Target, fructose-1-phosphate phosphatase YqaB from Planctomycetia: MHTHTWTPPAGTTGLIFDCDGTLANTMPAHYRAWTALLGRFGIPFPEPRFYAMGGMPTASIIRILAGEVGVAVPDVDAMVHEKEQTFLTLLEAVVPIEPVVGIASAHRGKLPIAVASGGYRDTITRTLDRLAIRDWFDAIVTAEDTARHKPDPDVFLEAAKRLGVESAKCVVFEDTDIGLEAARRAGMLGVDVRPWVTRV

Starting nanobody (both chains are numbered sequentially): QVQLAESGGGLVQPGGSLRLSCSASGGISGIDYSGWYRQAPGKQRELVASILTIGGTLTNYADSVKGRFTISRDNVEKRVYLEMNNLKPEDTAVYYCNAFYGYKNYWGQGTQVTVSS

Every structure and binding outcome here comes from a computed prediction, not a measurement.

## Step 1: CDR1 and CDR3

What does G30N+Y103G do to the starting nanobody?

Predicted binding improves, and this design becomes the parent. In CDR1, N30 packs against target R185, where glycine had no steady contact. In CDR3, removing the tyrosine ring gives up packing on target P57, leaving G103 to graze target S60 and R63. Either substitution could supply the gain.

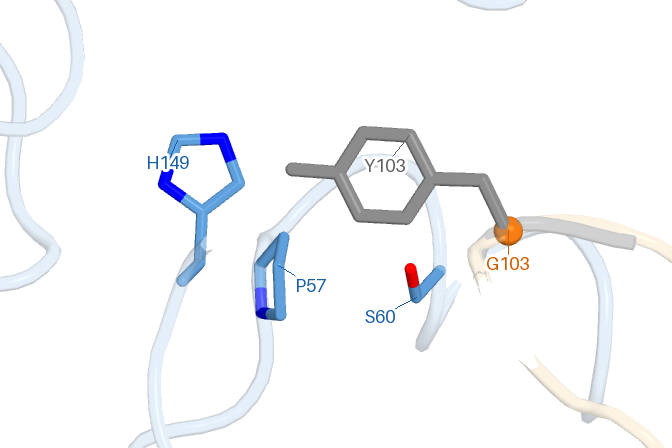
Y103G near target P57, S60 and H149, with the old side chain gray, the new residue orange and the target blue. The close-ups each come from a single predicted structure, whose polar contacts are dashed; the text goes by what most predictions agree on, which may be fewer bonds.

## Step 2: Trimming CDR1

How does N30G+Y33A compare with the parent?

Predicted binding is greatly reduced, so the parent stays. Binder position 30 loses target R185. A33 still touches target I64 but lacks the tyrosine's packing and hydrogen bond with target E68. Both losses may contribute.

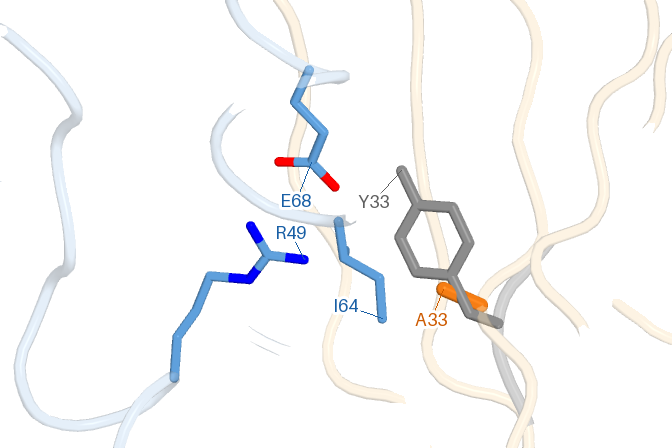
Y33A beside target R49, I64 and E68.

## Step 3: Positions 32 and 56

What follows from D32E+G56I?

The pair sharply reduces predicted binding and is dropped. In the parent, D32 only brushes target P151, as CDR2's G56 does target D177. The variant cannot be placed reliably on the target, so contacts do not explain the loss.

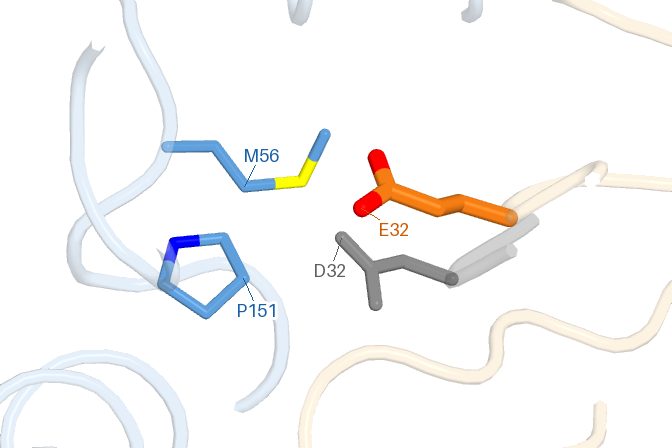
D32E near target M56 and P151.

## Step 4: An isomer and an acid

How does L52I+G102D fare?

Predicted binding is far below the parent's. L52 in CDR2 normally rests on target A52 and M53, while G102 has no steady partner. Altered branching or a charge in CDR3 could be responsible, but no dependable pose shows which.

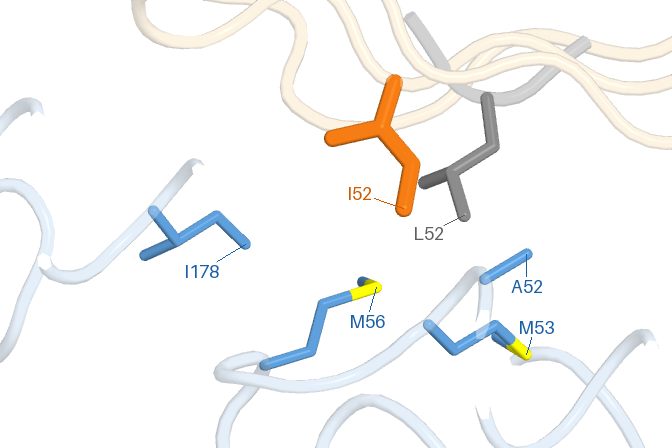
L52I among target A52, M53, M56 and I178.

## Step 5: Positions 32 and 52

What happens with D32E+L52I?

Again predicted binding is greatly reduced, and the parent stands. The pose is uncertain, leaving the fate of the contacts with target P151, A52 and M53 unknown. Both substitutions preserve chemical class, which suggests that side-chain shape matters.

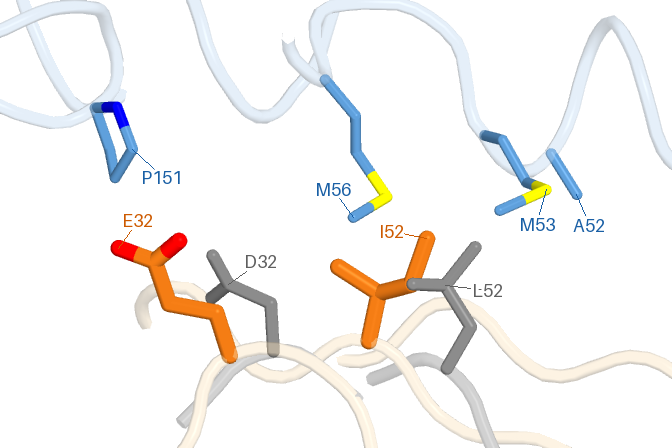
L52I and D32E with target A52, M53, M56 and P151.

## Step 6: Positions 33 and 55

What is the effect of Y33F+G55R?

It strongly reduces predicted binding and is not kept. Phenylalanine lacks the hydroxyl that lets binder Y33 hydrogen-bond to target E68, and arginine adds bulk where G55 skims target D177. Without a trustworthy pose, either cause is conjecture.

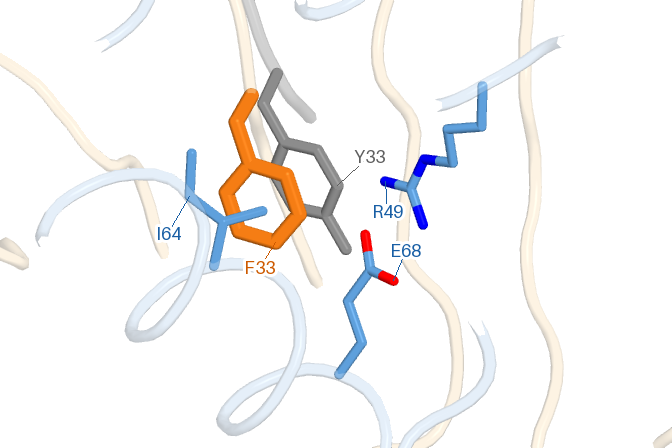
Y33F beside target R49, I64 and E68.

## Step 7: Within CDR3

Where does F100G+G103K lead?

Predicted binding is much reduced, and the parent remains. Glycine removes the ring that lies against target S60, R63 and I64, while lysine puts a long, positive side chain near target R63. Lost packing or repulsion is plausible, though the variant's placement is unresolved.

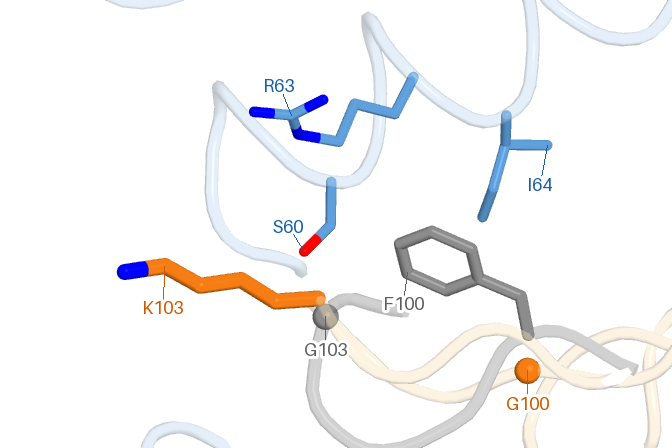
F100G+G103K laid onto the parent's pose, near target S60, R63 and I64.

## Step 8: The CDR2 glycines

What does G55K+G56Y bring?

Predicted binding is reduced, so both glycines stay. They hardly reach target D177, whereas K55 and Y56 pack against target Y51 and A52. K55 forms a salt bridge with target D175 and backbone hydrogen bonds to target A52 and R194. Y56 hydrogen-bonds to the backbone of target P48, and binder I54 gains target M53 and M56. These added contacts do not explain the decline; perhaps the loop needs glycine's backbone freedom.

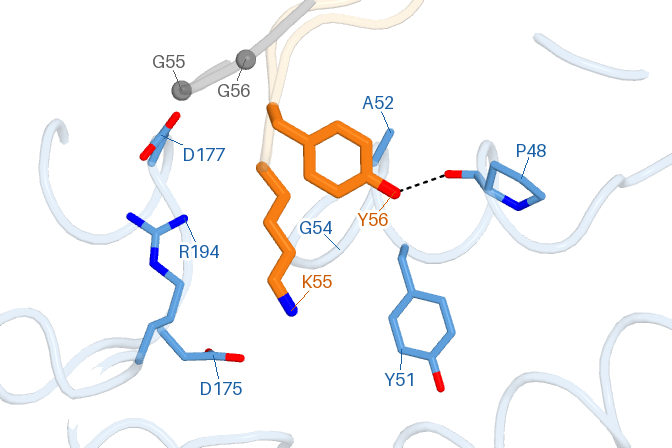
G55K+G56Y near target P48, Y51, A52, D175 and R194, with the parent laid onto the new pose.

## Step 9: The aromatic pair

Does Y33V+F100Y make a difference?

Predicted binding is essentially unchanged, and the parent is retained. V33 keeps target I64 but loses target E68, Y100 preserves the packing on target S60, R63 and I64, and binder N30 gains a hydrogen bond to target R185. Y33's hydrogen bond thus seems dispensable here, possibly through compensation.

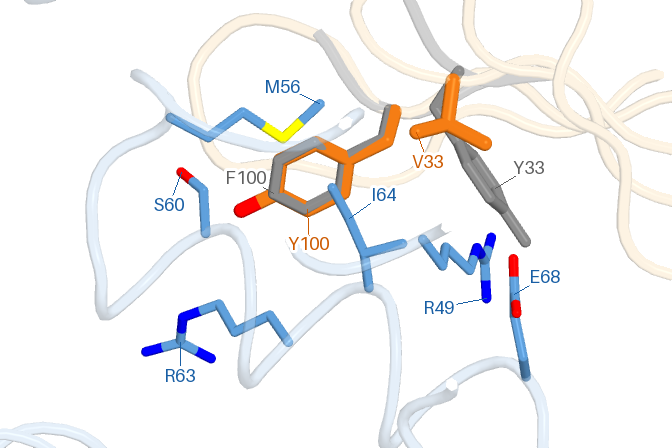
Y33V and F100Y with target S60, R63, I64 and E68.

## Step 10: Positions 32 and 54

How does D32Y+I54A perform?

A large reduction in predicted binding rules it out. Y32 packs on target M56 and P151, more contact than aspartate makes. However, A54 keeps only target I178, losing D177 and E181, and the pose shifts. Isoleucine's bulk may help seat CDR2, although the tyrosine could also cause the shift.

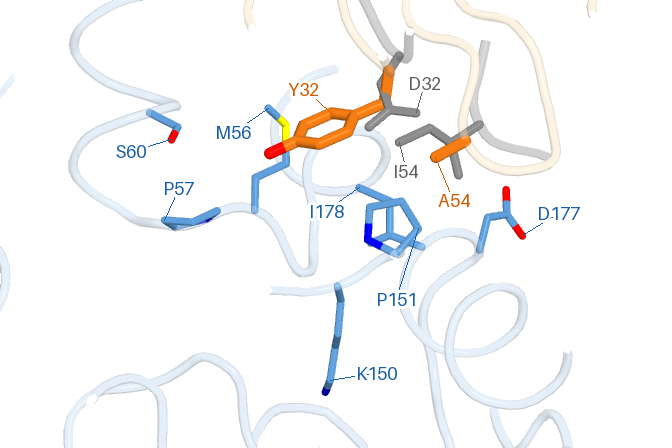
D32Y and I54A near target M56, P151, D177 and I178.

## Step 11: Amide side chains

What comes of Y33N+S50Q?

Predicted binding is steeply reduced, and neither substitution is kept. The parent's Y33 and S50 both hydrogen-bond to target E68, and S50 also bonds to target R49. Amides of different reach may not reproduce this network, but there is no reliable pose to check.

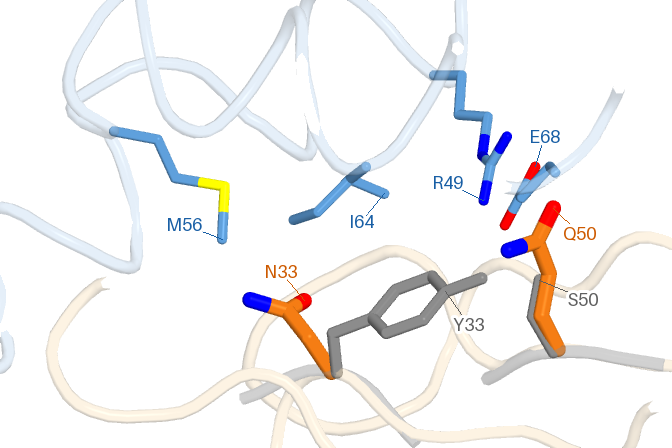
Y33N+S50Q laid onto the parent's pose, beside target R49, I64 and E68.

## Step 12: A pair of glutamates

How does the parent respond to D32E+N105E?

Predicted binding is improved, making this the new parent. E32 packs on target M56 and P151, probably helped by its extra methylene, where aspartate only brushes P151. Binder position 105 has no steady contact before or after. Elsewhere, N30 gains a hydrogen bond to target E181, Y101 gains one to target D152, and framework Y37 meets target G67, while N60 stops packing on target R49.

The credit cannot be divided. Still, E32 is acceptable here, which casts suspicion on its earlier partners, G56I and L52I.

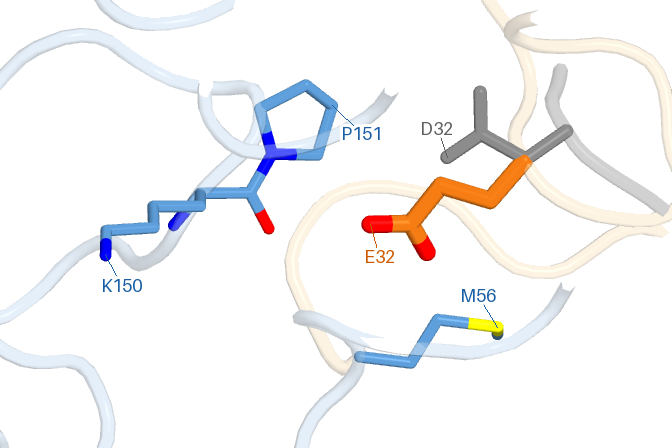
D32E beside target M56, K150 and P151.

## Step 13: Hydrophobic residues in CDR2

What does T53L+G56I change?

It greatly reduces predicted binding and is set aside. Neither position has a steady contact in the parent, and L53 gains none. I56 reaches target A52, but binder Y37 loses target G67 and E68, and I54 loses target P151. Bulk in this loop may unsettle distant packing.

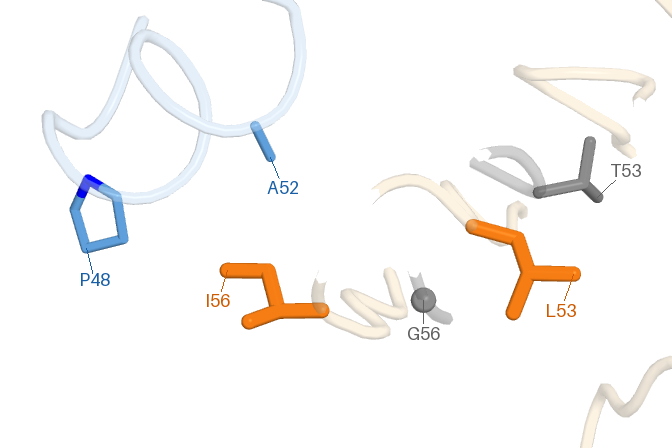
T53L and G56I with target P48 and A52.

## Step 14: Positive charges

How does I54K+Y101R turn out?

Predicted binding is heavily reduced, leaving the parent in place. I54 packs against target P151, D177 and I178, and Y101 hydrogen-bonds to target D152 and R185. The variant has no convincing pose, but nearby acids apparently do not guarantee a fit for basic side chains.

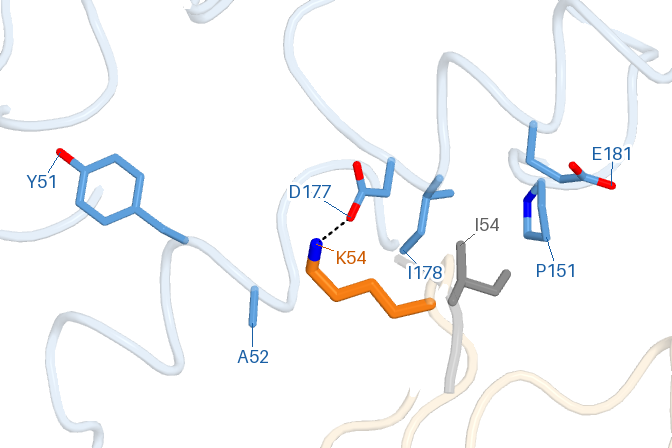
I54K near target P151, D177, I178 and E181.

## Step 15: Leucines in CDR3

What results from Y101L+G103L?

The reduction in predicted binding is large, so the parent stays. Leucine cannot make Y101's side-chain hydrogen bonds, and it adds bulk where G103 lightly touches target P57 and S60. An uncertain pose leaves both explanations open.

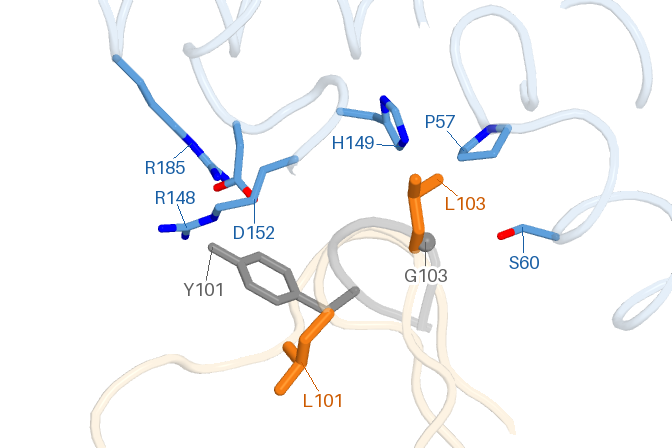
Y101L+G103L laid onto the parent's pose, near target P57, S60, D152 and R185.

## Step 16: Positions 52 and 100

How does L52Q+F100L compare?

Predicted binding is far lower, and the pair is discarded. Q52 trades leucine's packing on target A52 and M53 for a hydrogen bond to the A52 backbone and contact with target M56. L100 keeps target S60 and I64 but loses R63. Binder N30 also loses its bond to target E181, and I54 its packing on target D177. The new contacts seem a poor replacement.

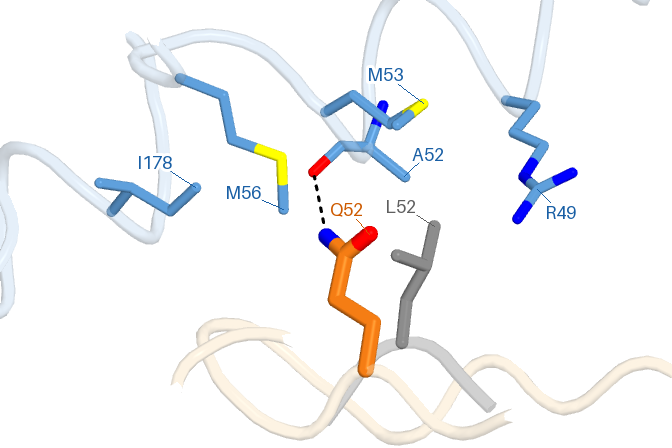
L52Q among target A52, M53 and M56.

## Step 17: Tryptophan and arginine

What does Y33W+G55R do?

It sharply reduces predicted binding, and the parent holds. Larger side chains replace Y33, which sits on target I64 and E68, and G55, beside target D177. Crowding is possible, but the variant cannot be placed with confidence.

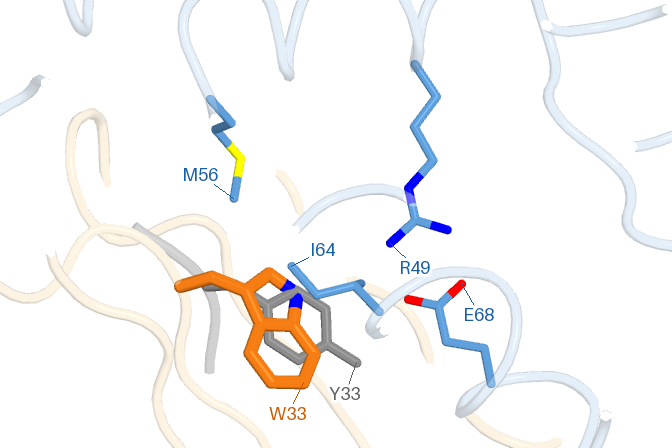
Y33W beside target R49, M56, I64 and E68.

## What the target wants

The best design comes from step 12 and carries G30N+D32E+Y103G+N105E: QVQLAESGGGLVQPGGSLRLSCSASGGISNIEYSGWYRQAPGKQRELVASILTIGGTLTNYADSVKGRFTISRDNVEKRVYLEMNNLKPEDTAVYYCNAFYGGKEYWGQGTQVTVSS

Its predicted binding is greatly improved over the start, with moderate confidence in the modelled interface.

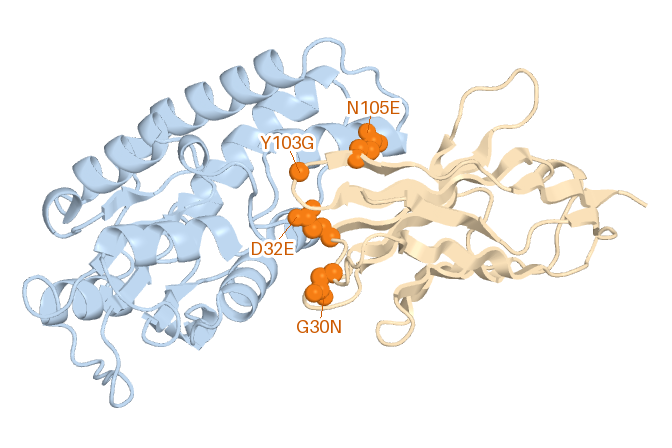
The final complex, with the target pale blue, the binder pale orange and side chains that differ from the start as orange spheres.

The predictions favor hydrophobic packing from binder L52 on target A52 and M53, I54 on target P151, D177 and I178, and an aromatic ring at position 100 on target S60, R63 and I64. Target E68 gathers hydrogen bonds from binder Y33, S50 and N60, with framework Y37 and L47 packed against it, while binder L58 rests on target R49. Valine at position 33 is tolerated alongside Y100.

They also favor binder E32 reaching target M56 and P151, and hydrogen-bonding side chains at N30, for target E181, and Y101, for target D152 and R185.

They disfavor enlarging binder G55, G56 or G103, replacing L52, I54 or Y101, and removing the ring at position 100. Because every substitution comes paired, these preferences are inferences, and extra contacts alone do not ensure better predicted binding.